# A nanobody against Cognatishimia acyl carrier protein

The nanobody covers a patch of helices and neighbouring loops on the acyl carrier protein from Cognatishimia. Valine, methionine and isoleucine side chains make this surface greasy, with serines, a tyrosine and acidic residues around them. Nothing here rests on measurement: every structure and outcome is a computed prediction.

Target sequence: MTDNTSSVATWPEDLEPEKLDQIIAIIAKEGMVDIESVTPGATLESLSIASVDVVSILMAVEEDLGIYVPIDNELAAAKNLSEFIAKIASQGDGESDAGSPAAI

Starting nanobody: EVQLQASGGGLVQAGGSLRLSCAASGSVRSIIYAAWYRQSPGKERELVAKSFREKTTYADSVKGRFTISNDAAKNTVDLQMNSLKPEDTAVYYCNAFILLDTPIPDPAEAVWGQGTQVTVSS

A model of the two together, with the target as the first chain:
């Protein structure tokens, strides 16, 4: 389970719990892994989530939550799922929950 | 390691057509995701079209007029722009998430191309 250096990883504290749960569910669904294995210390590599599935996760996040997350190298290099979700949440700023014109 | 080169811009009269092409070169195994953006002077860069697998998405302002397409054999992503309007005048940029052809398992990199100018005259 502990593929990274830190002894204990935790989810981002600034993120709304409902939104966090939705993103966790999307990761499990699009990554085709058990939701129990989607933990803060897990990694995309440890869960065998391919780069294609990362794109699928981001597309589902945009569709379901209205958060457009551009794909960049910092996101692809997230150390664990806690950092991954934090980067997704930082894009969302909370403004586009409903029918956003940027939902392309 | 990898590069994107955008081309195909130019000057065209309103109602005309242009085809932009974005070519990936270097250690490219495949293009996972591709997008075209544009930026007019004094405005923020905006998404025009994006492509992932069989899904394509377009900005409302270009829907029905622009078509994004991938060519896996050539490692290119094209933007066919029809019924051009003066409002489409901008520098167009391509962006891609590319699976690299290297021995590292599942190596991928996000890359931006240089802009190509599209000018639509009335």
């Amino acid at each position: 389970m502990t593929d990274n250096t830190s002894s204990v990883a935790t989810w981002p504290e600034d993120l709304e719990p409902e939104k966090l749960d939705q993103i966790i569910a999307i990761i499990a669904k699009e990554g085709m892994v058990d939701i129990e294995s989607v933990t803060p210390g897990a990694t995309l590599e440890s869960l065998s989530i391919a780069s294609v599935d990362v794109v699928s996760i981001l597309m589902a996040v945009e569709e379901d939550l209205g958060i457009y997350v551009p794909i960049d190298n910092e996101l692809a290099a997230a150390k664990n799922l806690s950092e991954f979700i934090a980067k997704i949440a930082s894009q969302g700023d909370g403004e586009s929950d409903a029918g956003s014109p940027a939902a392309i | 390691e990898v590069q994107l080169q955008a081309s195909g811009g130019g000057l065209v009269q309103a109602g005309g057509s242009l085809r932009l092409s974005c070519a990936a070169s270097g250690s490219v195994r495949s293009i996972i995701y591709a997008a075209w953006y544009r930026q007019s002077p004094g405005k923020e860069r905006e998404l025009v079209a994006k492509s992932f697998r069989e899904k394509t998405t377009y900005a409302d302002s270009v829907k029905g007029r622009f078509t994004i397409s991938n060519d896996a054999a050539k490692n290119t992503v094209d933007l066919q722009m029809n019924s051009l309007k003066p409002e489409d005048t901008a520098v167009y940029y391509c962006n891609a998430f590319i699976l690299l052809d290297t021995p590292i398992p599942d190596p991928a990199e996000a890359v931006w191309g240089q802009g190509t100018q599209v000018t639509v005259s009335s």

Numbering runs sequentially along each chain and follows no antibody scheme. Each step makes substitutions in the template, the best nanobody so far, and is compared with it.

Step 1. Problem: Do F to Y at position 52 and E to R at position 109 weaken predicted binding? Solution: Yes, they do. In CDR2, F52 lies against target V52, V55, S56 and M59. Tyrosine hydrogen bonds to S56 but leaves V52, and the pose shifts, bringing new contacts elsewhere. Position 109 in CDR3 only grazes target N73 with either residue. The hydroxyl may disturb a snug fit, though the substitutions cannot be judged separately.

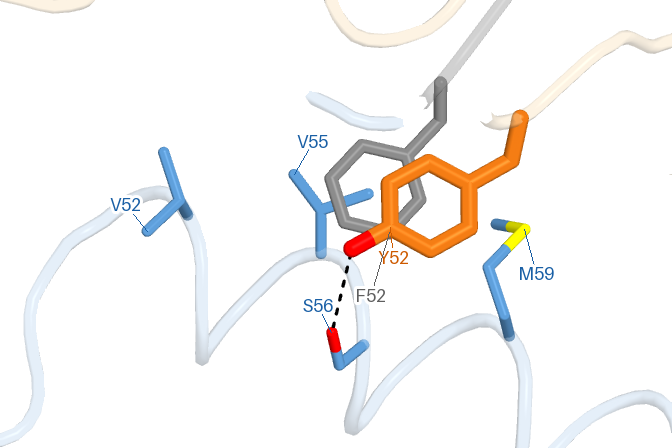
F to Y at position 52 beside target V52, V55, S56 and M59, with the old side chain gray, the new one orange and target residues blue. Each close-up shows one of several predicted models, with close polar atoms joined by dashes; the text counts only contacts that most of the models share.

Step 2. Problem: Do F to Y at position 52 and R to L at position 53 help or hurt? Solution: They are predicted to hurt. The tyrosine hydrogen bonds to target S56 and the backbone of target V52, while leucine gives up arginine's bond to S56 and finds no lasting contact. The pose moves again, suggesting that extra hydrogen bonds do not repay disturbed packing.

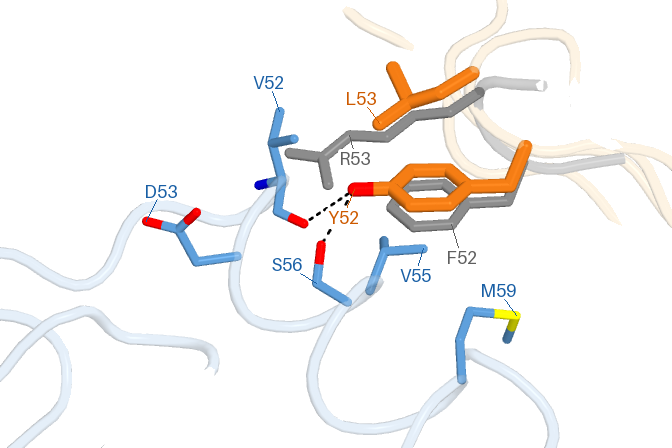
F to Y at position 52 and R to L at position 53, near target V52, V55, S56 and M59.

Step 3. Problem: Up, down or flat: predicted binding after Y to F at position 33 and R to K at position 53? Solution: Up. In CDR1, F33 keeps tyrosine's contacts with target V55 and I71 and adds M59. K53 merely brushes target V52 and S56, without arginine's hydrogen bond. A wholly nonpolar ring plausibly suits this greasy spot, though either substitution could contribute. Both enter the template.

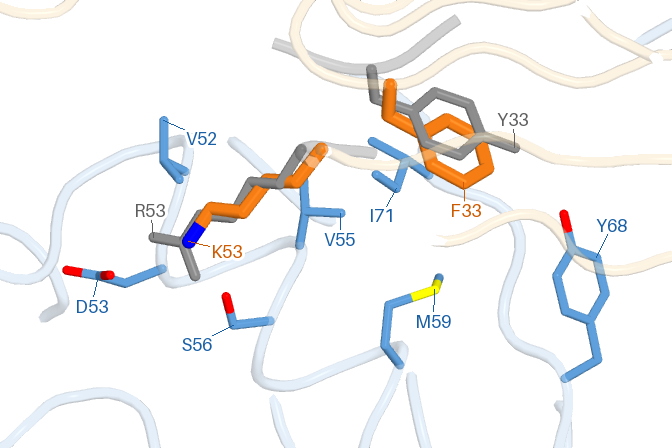
Y to F at position 33 and R to K at position 53, near target V52, V55, S56, M59 and I71.

Step 4. Problem: What is the likely effect of F to L at position 52 and F to V at position 97? Solution: Likely a large loss in binding. No reliable pose emerges. In the template, F97 of CDR3 rests on target S51, V55, I71 and A76, so shrinking both rings probably removes much of the central packing.

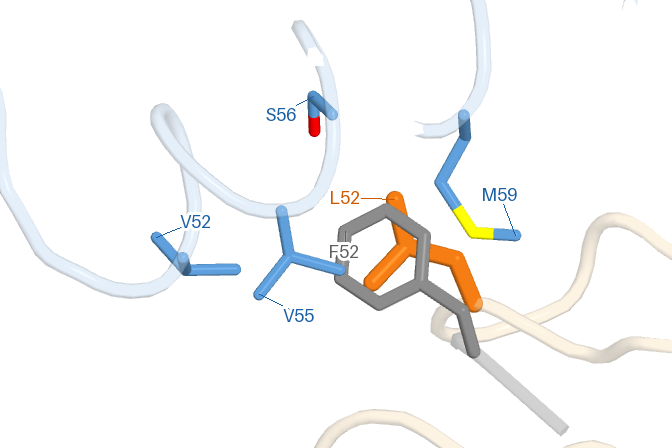
F to L at position 52, with target V52, V55, S56 and M59.

Step 5. Problem: Would swapping the template for a variant with I to Q at position 32 and F to W at position 97 improve predicted binding? Solution: No, it is a major setback. The complex cannot be modelled with confidence. Glutamine puts a polar group where I32 of CDR1 touches target V52, and tryptophan may crowd the space that F97 fills. Either could be responsible.

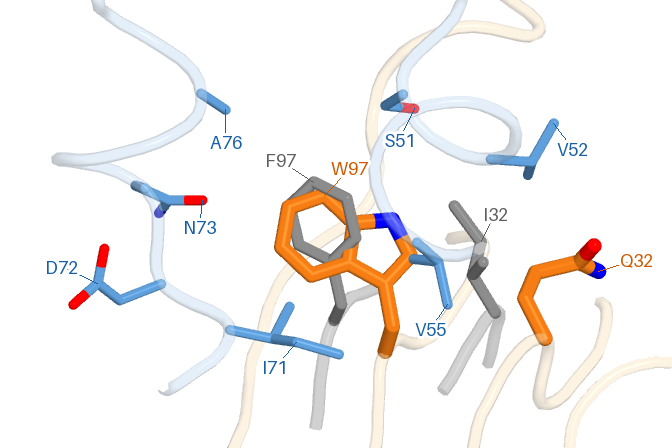
I to Q at position 32 and F to W at position 97, near target S51, V52, V55, I71 and A76.

Step 6. Problem: Does E to S at position 109 weaken binding? Solution: No, predicted binding looks unaffected. Both side chains only skim target N73, so little seems to depend on this acidic group. The template keeps E109.

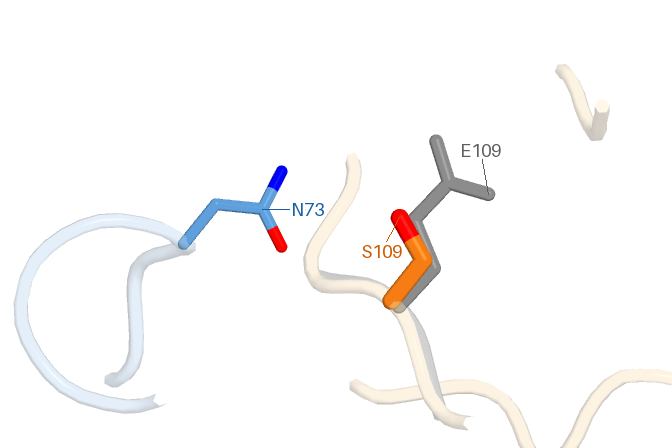
E to S at position 109, beside target N73.

Step 7. Problem: Do F to Y at position 33 and F to L at position 52 help or hurt? Solution: They hurt badly in the prediction, which yields no dependable pose. Both template rings press on target V55 and M59. Since the starting design accommodates Y33, suspicion falls on L52, shared with step 4, although it is never tested alone.

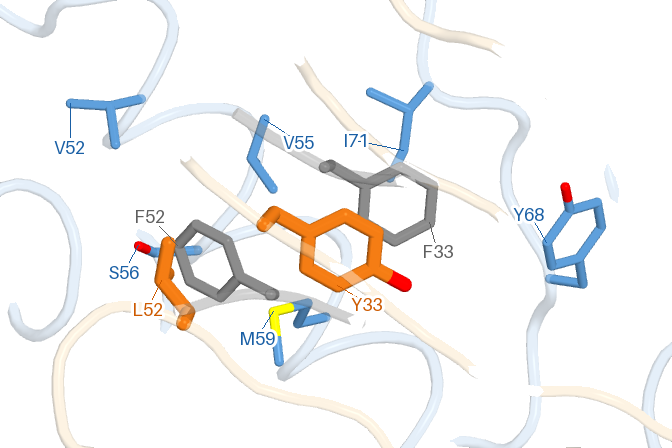
F to Y at position 33 and F to L at position 52, near target V52, V55, S56, M59 and I71.

Step 8. Problem: Up, down or flat: computed binding after A to Q at position 110? Solution: Sharply down, with the binder's placement left uncertain. A110 in CDR3 sits against target I71 and D72, and its backbone hydrogen bonds to target N73. Such a close approach probably leaves no room for glutamine.

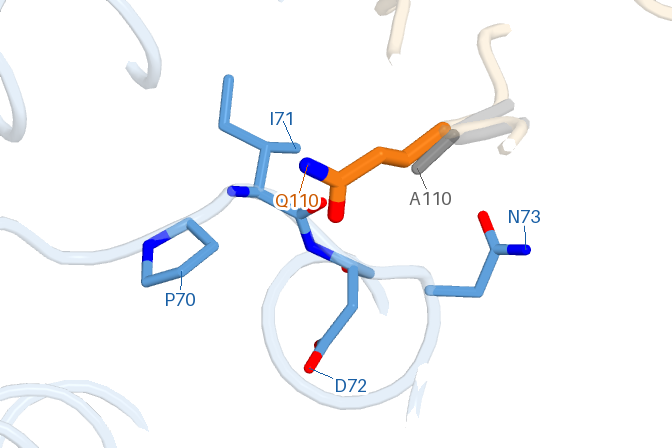
A to Q at position 110, laid onto the template's pose, with target P70, I71, D72 and N73.

Step 9. Problem: What is the likely effect of K to D at position 50 and A to L at position 108? Solution: Likely a large loss in binding. K50 in CDR2 forms a salt bridge with target E62; aspartate still touches target M59 but sets a negative charge beside E62. L108 in CDR3 packs against target S51 and V52, where alanine hardly reaches S51. The pose shifts, and despite new contacts elsewhere, binder I32 leaves target V52 and binder Y37 leaves target Y68. Charge repulsion is a plausible cause, though leucine may share the blame.

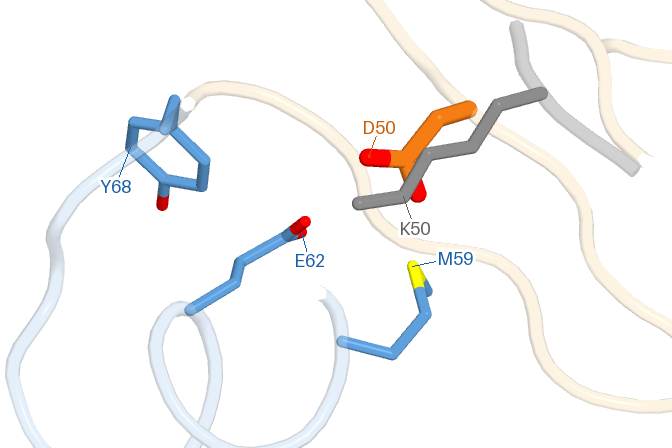
K to D at position 50, with target M59, E62 and Y68.

Step 10. Problem: Would a variant with K to L at position 50 improve on the template's predicted binding? Solution: No, it is a severe setback. Leucine lies against target M59 and Y68 but cannot pair with E62, and binder F97 slips off target A76. Even without repulsion, losing the positive charge appears costly.

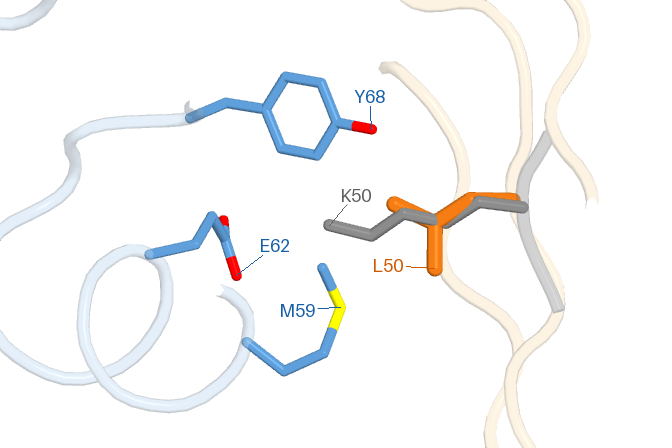
K to L at position 50, with target M59, E62 and Y68.

Step 11. Problem: Does F to L at position 97 weaken predicted binding? Solution: Yes, it does. Leucine retains target S51 but loses V55, I71 and A76. Being hydrophobic is apparently not enough: the site seems to need the reach of a six-membered ring.

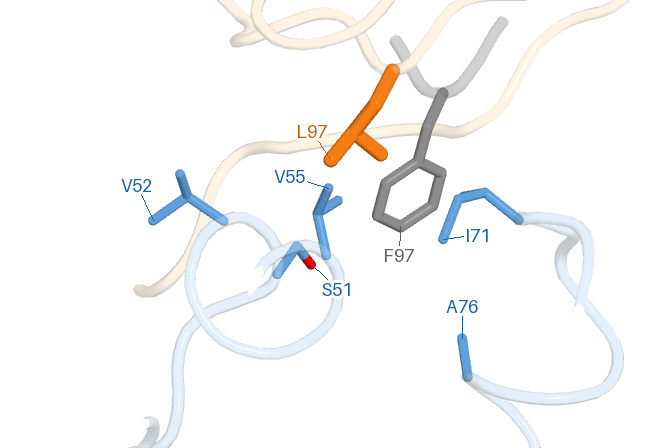
F to L at position 97, with target S51, V52, V55, I71 and A76.

Step 12. Problem: Do Y to S at position 58 and F to Y at position 97 help or hurt? Solution: They are predicted to help. Y97 preserves the ring's packing on target S51, V55, I71 and A76, while position 58 in CDR2 makes no persistent contact before or after. Binder A110 loses touch with target I71. These contacts do not explain the gain or assign it to one substitution. Both are carried forward.

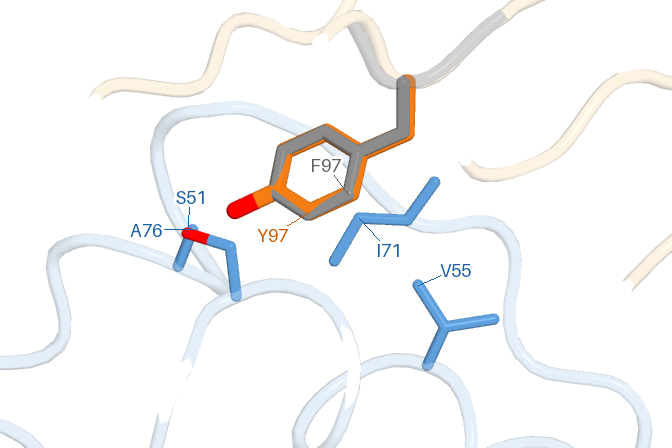
F to Y at position 97, with target S51, V55, I71 and A76.

Step 13. Problem: Up, down or flat: predicted binding after I to E at position 104? Solution: Up. Neither residue at this CDR3 position stays in touch with the target, so contacts offer no explanation. Glutamate may simply suit a loop position facing water. E104 joins the template.

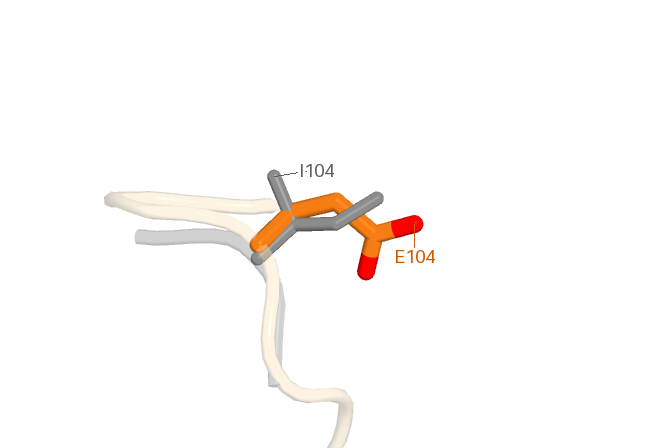
I to E at position 104, with no target residue close enough to draw.

Step 14. Problem: What is the likely effect of F to P at position 52? Solution: Likely a steep loss in binding. Proline keeps only target M59, giving up V52, V55 and S56, and binder K50 also loses M59. Its small ring probably cannot cover the patch, and it may strain the backbone.

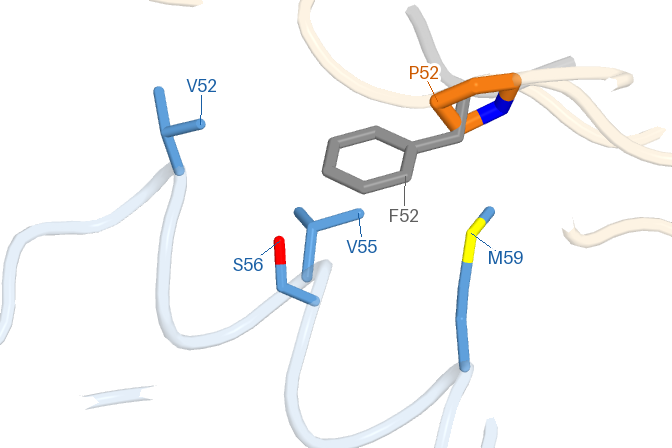
F to P at position 52, with target V52, V55, S56 and M59.

Step 15. Problem: Would replacing the template with a variant carrying F to W at position 52 improve predicted binding? Solution: No, it is a large setback. Tryptophan still meets target V55, S56 and M59 but misses V52. With smaller, larger and more polar replacements all faring worse, this site appears to select for phenylalanine's particular shape.

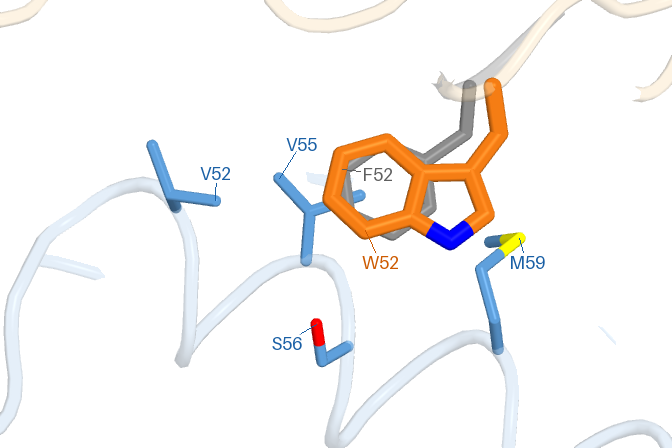
F to W at position 52, with target V52, V55, S56 and M59.

Step 16. Problem: Do Y to N at position 97 and A to V at position 108 weaken predicted binding? Solution: Yes, greatly, and no trustworthy pose remains. Asparagine removes the ring lying on target S51, V55 and I71, while valine adds bulk where A108 just reaches S51. The missing ring is the likelier cause given step 11, but the two effects are not separated.

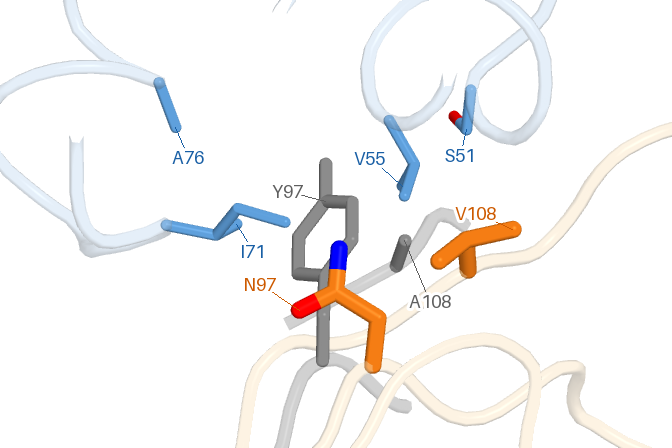
Y to N at position 97 and A to V at position 108, near target S51, V55, I71 and A76.

The best design is the template from step 13, carrying F33, K53, S58, Y97 and E104. It is predicted to bind far better than the starting nanobody, and its interface is modelled with confidence.

Final nanobody: EVQLQASGGGLVQAGGSLRLSCAASGSVRSIIFAAWYRQSPGKERELVAKSFKEKTTSADSVKGRFTISNDAAKNTVDLQMNSLKPEDTAVYYCNAYILLDTPEPDPAEAVWGQGTQVTVSS

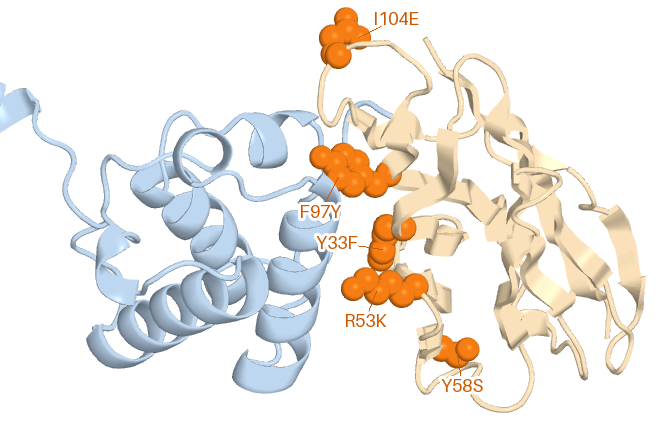
The final complex, with the target pale blue, the binder pale orange and side chains that differ from the start as orange spheres.

The predictions favor a binder that surrounds target V55 with three aromatic rings: phenylalanines at positions 33 and 52, both also reaching target M59, and tyrosine or phenylalanine at position 97, reaching target S51 and I71. Nonpolar I32 adds cover over target V52. Around this core, they favor lysine at position 50 to pair with target E62, and a small residue at position 110, whose backbone meets target N73. Binder D106 hydrogen bonds to target S51 and framework Y37 to target Y68, though neither binder position is varied here.

The predictions argue against replacing F52, shrinking the ring at position 97 or probably enlarging it to tryptophan, removing the positive charge at position 50, and adding bulk at position 110. Positions with little or no target contact offer more freedom, accepting serine at 58 and 109 and glutamate at 104.